# A nanobody against a bacterial carrier domain

A phenylalanine on one helix of the target, a bacterial carrier domain-containing protein, offers its ring to a cluster of nanobody side chains. In the starting design, CDR1 and CDR2 gather around it, while CDR3 reaches across neighboring nonpolar residues. All structures and binding outcomes here come from computer prediction, and none has been measured.

Target sequence: MKHEQLVREFFARNAASSLPEGQDGLDVYYLDAGLIDSFGIVTMISDFESALGITFTAEDMQSYEFQTVGGLIGILDRLAASSAA

Starting nanobody: EVQLQESGGGLVQAGGSLRLSCAASGSISSNYVMGWYRQAPGKQREVVAVINSEGSTRYVDSVKGRFTISRDNAKNTVYLQMNSLKPEDTAVYYCNVFQFFPLLTGEWGKGTLVTVSS

Computed backbone of the complex, before any changes:
């Protein structure tokens, strides 16, 4: 996963609690767990779009993958590769 | 589908004030975050000020005490009052709304240029 560190650093700065190490952290349902609030979600989307030169689609944001830390990293990797950024 | 119409940008001298408006049309859910972002040339876009459906607000530190976000629920409009403007506030300002229920959706305005001359 090419963007794991970027995502983990975001949660380190913005989440109410730390992510577990390893795969357990990737399996966290951050939208359901109360890990970040609605302002945090808005910040996350804006920061990643600007930093990576990508745009989340409605389909991405509504996907099952978007709900977990690992799934989010996968979406970022796919979108960054597609933009040739 | 929500559409956003921005107004109020322009050229102003340092120390001056501007008020940005963003009118939302269409249906807005009862669970949203709406507000303003800006992007200066050669920089990443950053959140400036946001307000949620409960009226809570959040600002980037560089604008605290100078900018005020507010909401007129009757008009489905948010405002950004920008006081004590500085040349570093020069950017394109974008209105945005994210709605969280039943599905996460986001809409952006076209942007309005704010230029602060020294």
């Amino acid at each position: 996963m090419k963007h794991e560190q970027l995502v983990r650093e975001f949660f380190a700065r913005n989440a109410a609690s730390s992510l577990p190490e390893g795969q357990d952290g990737l399996d966290v349902y951050y939208l359901d767990a109360g890990l970040i609030d609605s302002f945090g979600i808005v910040t996350m989307i804006s920061d990643f779009e600007s930093a990576l030169g990508i745009t989340f689609t409605a389909e991405d944001m509504q996907s099952y993958e978007f709900q977990t830390v690992g799934g989010l990293i996968g979406i970022l990797d796919r979108l960054a590769a597609s933009s040739a950024a | 589908e929500v559409q956003l119409q921005e107004s109020g940008g322009g050229l102003v001298q340092a120390g001056g004030s501007l008020r940005l408006s963003c009118a939302a049309s269409g249906s807005i859910s009862s669970n949203y975050v709406m507000g303003w972002y800006r992007q200066a040339p050669g920089k990443q876009r950053e959140v400036v000020a946001v307000i949620n459906s409960e009226g809570s607000t959040r600002y980037v530190d560089s604008v605290k005490g100078r900018f005020t976000i507010s909401r007129d629920n009757a008009k489905n409009t948010v405002y950004l009052q920008m006081n004590s403007l500085k040349p570093e506030d020069t950017a394109v300002y974008y209105c945005n709304v994210f709605q969280f229920f039943p599905l996460l959706t986001g809409e952006w305005g076209k942007g309005t240029l704010v230029t602060v001359s020294s």

Numbering is sequential along each chain and follows no antibody scheme. Every mutation is in the nanobody, and each trial is compared with the parent sequence, the best design so far.

## CDR3 and the helical surface

Q: What happens when CDR3 receives F98N and L103W?

A: The pair is predicted to impair binding. In the parent, Phe98 lies against target Val42 and Ile45, and Leu103 against target Gln62. The variant has no reliable placement. Polar asparagine may suit that greasy patch poorly, or tryptophan may be too bulky.

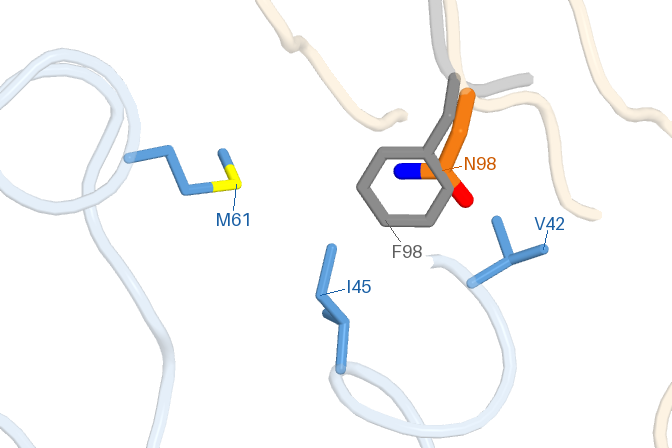
F98N near target Val42, Ile45 and Met61, with the old side chain gray, the new one orange and target residues blue. Dashes in these pictures mark polar contacts in a single prediction; the text goes by what most predictions agree on, which may be fewer bonds.

## Around target Phe39

Q: How do V33I, N52D and L104I fare together?

A: Computed binding holds steady. Ile33 in CDR1 keeps valine's contacts with target Ser38, Phe39 and Val42, and Asp52 in CDR2 still meets Phe39. Ile104 gives up leucine's hold on target Met61, Gln62 and Phe66, though its neighbors take over at Met61. Framework contacts with target Glu49 and Ser50 are also lost.

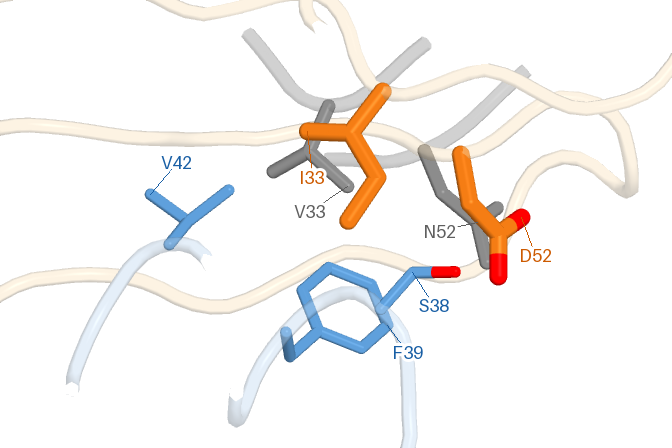
V33I and N52D beside target Ser38, Phe39 and Val42.

Q: What about N52Q, T57V and L103M?

A: They are predicted to be tolerated. The longer Gln52 adds a hydrogen bond to target Ser38, with no overall gain. Position 57 only grazes target Phe39 either way, and Met103 rests on target Gln62 as leucine does.

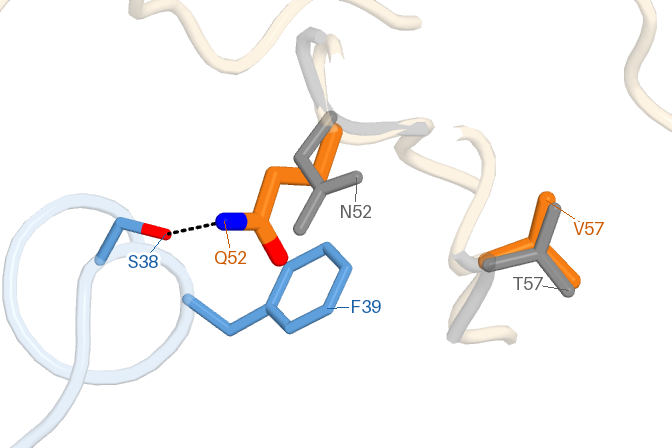
N52Q and T57V near target Ser38 and Phe39.

Q: Does pairing N52D with L103G make a difference?

A: Predicted binding is essentially unchanged. Asp52 stays against target Phe39, while glycine, having no side chain, loses the contact with target Gln62. That contact appears dispensable.

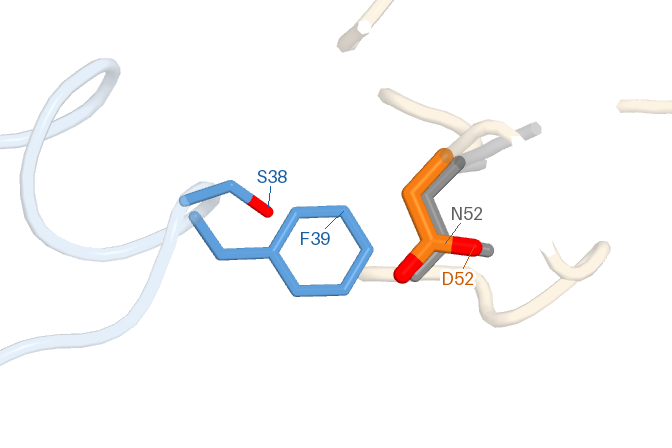
N52D beside target Ser38 and Phe39.

Q: What follows from V33T, S56M and F98Y?

A: This set is also predicted to be tolerated. Threonine, shaped like valine, hydrogen-bonds to target Ser38 and keeps Val42 but lets go of Phe39. Met56 covers that ring as serine does. Tyr98 preserves the aromatic packing on target Val42 and Ile45 and extends it to Met61.

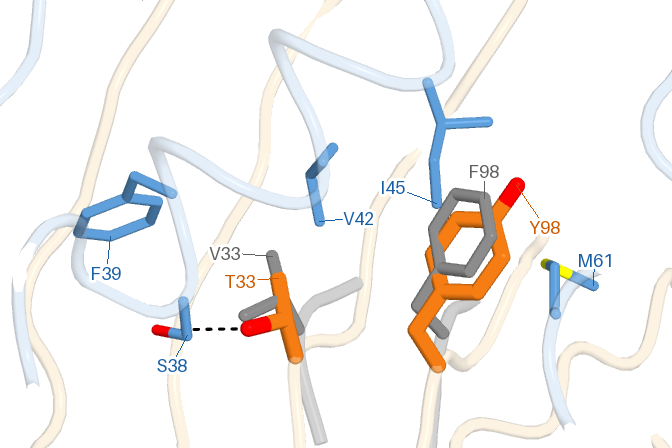
V33T and F98Y with target Ser38, Phe39, Val42, Ile45 and Met61.

Q: How does the interface respond to V33E and V50N?

A: Computed binding goes down. Both parent valines touch target Phe39, and the variant finds no dependable fit. Putting charged and polar groups against the ring probably costs them water contacts without supplying new partners.

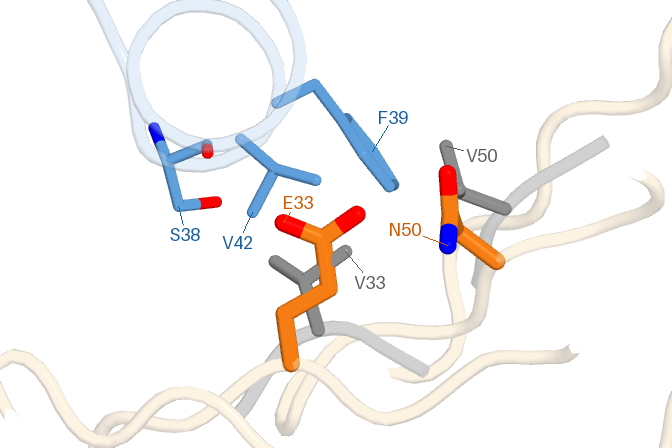
V33E and V50N near target Ser38, Phe39 and Val42.

Q: And V33L, S56N and F98R?

A: These are predicted to diminish binding, and the variant's position is uncertain. Arg98 would bring a charge to target Val42 and Ile45, where the parent has a nonpolar ring. Leucine's different branching or Asn56 could also disturb the packing around target Phe39.

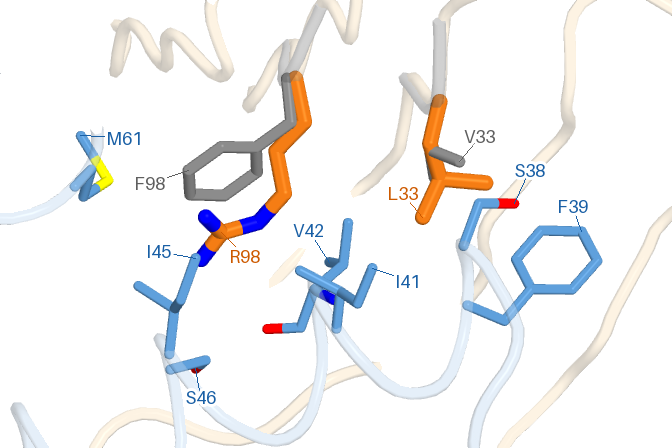
V33L and F98R, overlaid on the parent's pose, near target Phe39, Val42 and Ile45.

Q: What do I51D and S56L do in CDR2?

A: Computed binding stays about level. Residue 51 only brushes target Phe39 before and after, and Leu56 takes over serine's contact with it. Extra nonpolar bulk at 56 seems to add little.

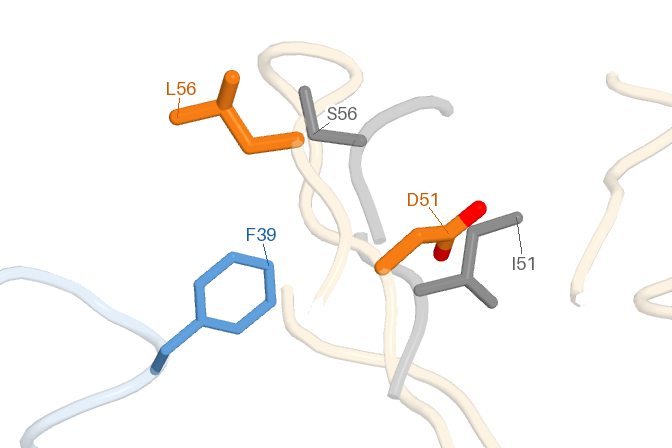
S56L and I51D beside target Phe39.

## CDR1, CDR3 and the patch around target Met61

Q: Where do V33Y and T105D lead?

A: The combination is predicted to be damaging, leaving no trustworthy model of the complex. Tyrosine may crowd the space valine fills against target Ser38, Phe39 and Val42. Thr105 only skims target Gln62, but its new charge could contribute too.

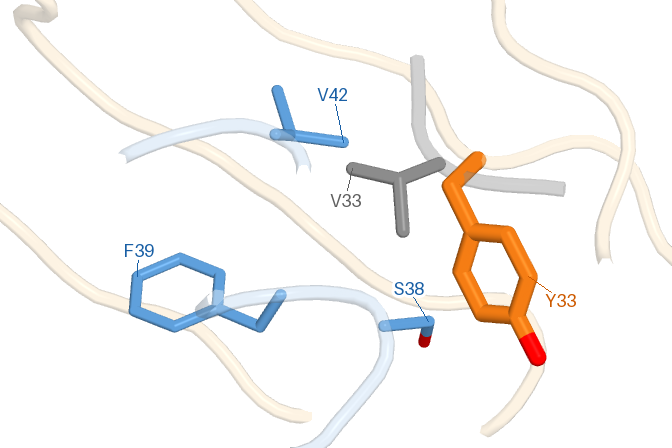
V33Y with target Ser38, Phe39 and Val42.

Q: What is the effect of V33I, F98L and L104P?

A: Computed binding drops, and no clear arrangement emerges. The parent's Leu104 nestles against target Met61 and Phe66 and makes a backbone hydrogen bond with Gln62. Proline restricts the backbone and lacks an amide hydrogen, making it a plausible cause. Ile33 has already been tolerated, while the smaller Leu98 cannot be judged separately here.

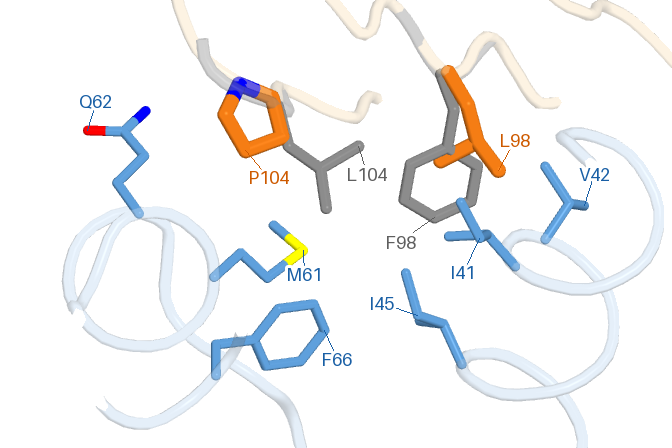
L104P and F98L, superimposed on the parent's pose, near target Val42, Ile45, Met61, Gln62 and Phe66.

Q: What happens when V33I accompanies G106R?

A: The pair is predicted to boost binding greatly, and this variant becomes the parent sequence. Gly106 hardly reaches target Met61, whereas Arg106 forms a salt bridge with target Glu49 and a hydrogen bond to the backbone of target Phe56. Framework Arg45 loses its own bridge to Glu49. Since Ile33 simply retains valine's contacts, arginine is the likelier source of the gain, though it is not tested alone.

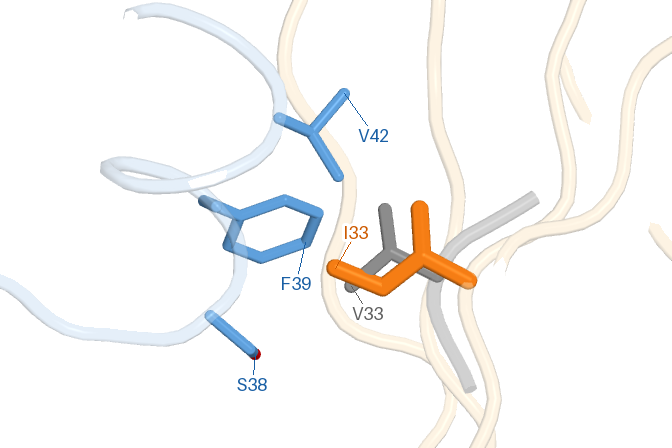
V33I against target Ser38, Phe39 and Val42.

Q: How does this parent take I51M and F100T?

A: They are predicted to impair binding. Residue 51 remains at the fringe of target Phe39. Phe100 covers target Ser38 and Ile41, but the short threonine makes no lasting contact, which suggests that the ring's reach matters.

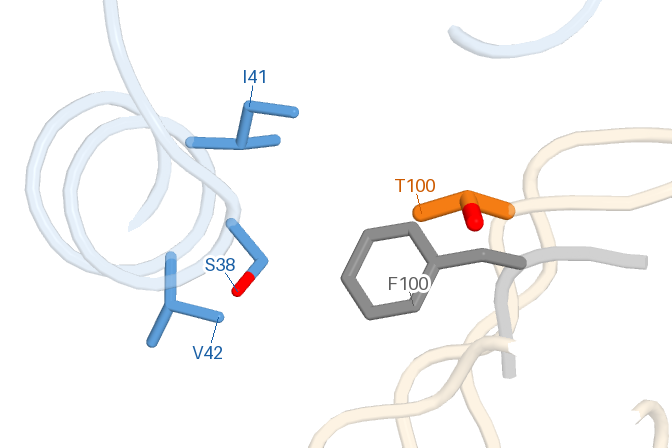
F100T near target Ser38, Ile41 and Val42.

Q: What comes of F98L, L103G and L104I in CDR3?

A: Computed binding goes up sharply, and all three mutations join the parent sequence. Leu98 keeps the contacts with target Val42 and Ile45, while Gly103 leaves target Gln62. Ile104 retains target Met61 and Phe66, adds Leu31, and now makes its backbone hydrogen bond with the backbone of Met61 instead of with Gln62. Pro102 gains a backbone hydrogen bond to target Gln67, and framework Gln44 gains hydrogen bonds to target Ser50.

Flexible glycine may let the loop settle differently. However, L103G and L104I each appear in earlier neutral trials, so the benefit probably depends on the combination or on the new parent.

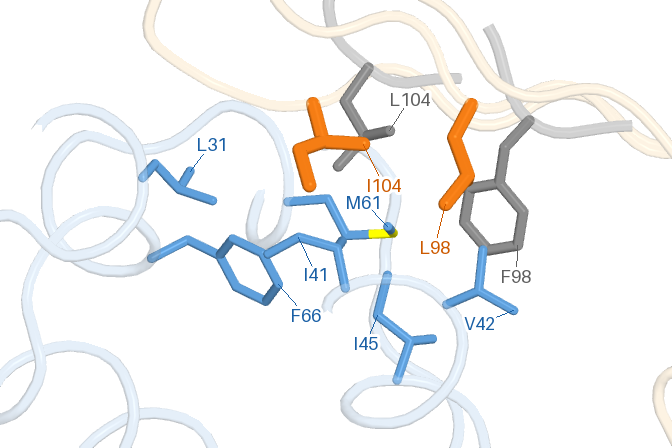
L104I and F98L with target Leu31, Val42, Ile45, Met61 and Phe66.

Q: What do L98F and R106D do to this arrangement?

A: They are predicted to be severely damaging, with no convincing placement on the target. Aspartate puts a negative charge where arginine pairs with target Glu49, so repulsion is likely. Phe98 coexists with Arg106 in the previous parent, although it may fit the altered loop less well.

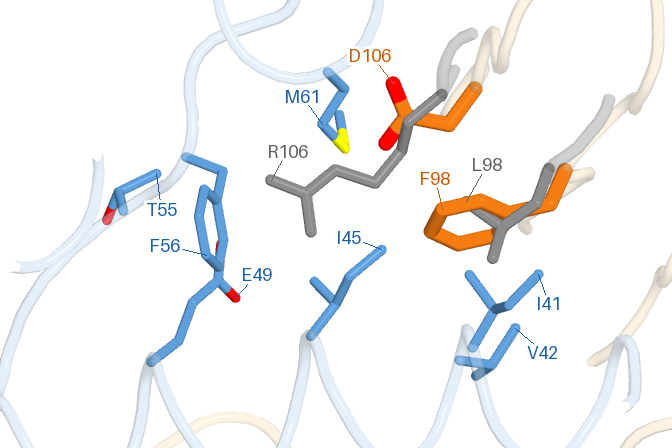
L98F and R106D near target Val42, Ile45, Glu49 and Phe56.

Q: What about L98V with R106K?

A: Computed binding falls steeply. Lys106 preserves the links to target Glu49, Phe56 and Met61 and also touches Ile45, which the shorter Val98 no longer reaches. Arg58 gains a salt bridge to target Asp37, but the backbone hydrogen bonds from Pro102 and Ile104 disappear. Positive charge at 106 thus seems insufficient to hold the loop, though either mutation could be responsible.

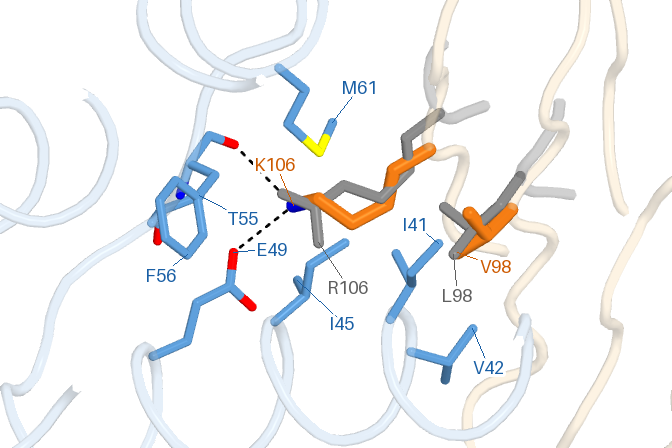
R106K and L98V with target Val42, Ile45, Glu49, Phe56 and Met61.

Q: How do I33Y and P102L fare?

A: They are predicted to diminish binding substantially. Tyr33 keeps isoleucine's contacts and adds a hydrogen bond to the backbone of target Phe39, but Ser56 slips off that ring. Leu102 loses proline's bond to target Gln67 and finds no stable partner. Crowding at 33 or a less rigid CDR3 could explain the loss.

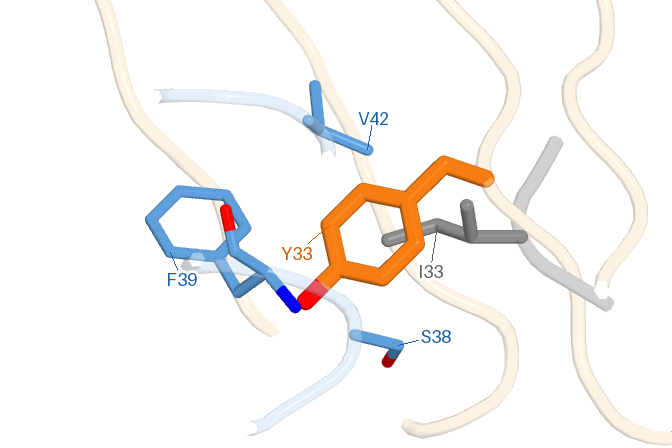
I33Y beside target Ser38, Phe39 and Val42.

## The whole interface

The best design carries V33I, F98L, L103G, L104I and G106R. It is predicted to bind far better than the starting nanobody, with a confidently modelled interface.

Final nanobody: EVQLQESGGGLVQAGGSLRLSCAASGSISSNYIMGWYRQAPGKQREVVAVINSEGSTRYVDSVKGRFTISRDNAKNTVYLQMNSLKPEDTAVYYCNVLQFFPGITREWGKGTLVTVSS

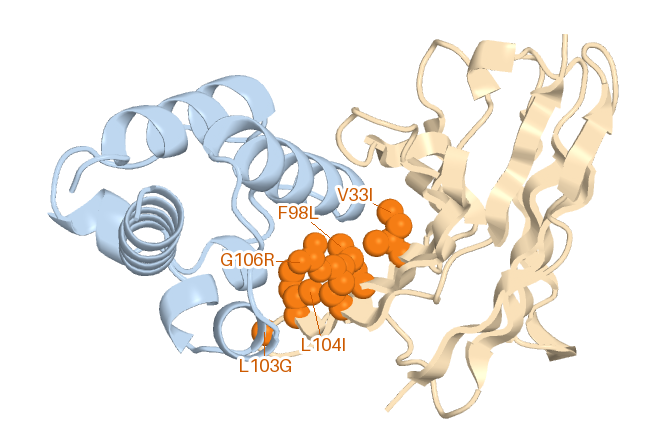
The final complex, with the target pale blue, the nanobody pale orange and side chains that differ from the start as orange spheres.

Around target Phe39, the predictions favor compact, branched side chains: isoleucine or valine at 33 and valine at 50. Positions 52 and 56 accept more variety. Along the same helix, they favor leucine at 98 against target Val42 and Ile45, and phenylalanine at 100 over target Ile41.

In the rest of CDR3, they favor Pro102, Gly103 and Ile104 together, with nonpolar packing on target Leu31, Met61 and Phe66 and backbone hydrogen bonds alongside. Arginine at 106 suits target Glu49 and the Phe56 backbone, while framework Gln44 supplies hydrogen bonds to target Ser50.

Although these changes are tested only in combination, the predictions argue against tyrosine or charge at 33, asparagine at 50, a short or charged residue at 98, a small residue at 100, proline at 104, and replacing Pro102 or Arg106.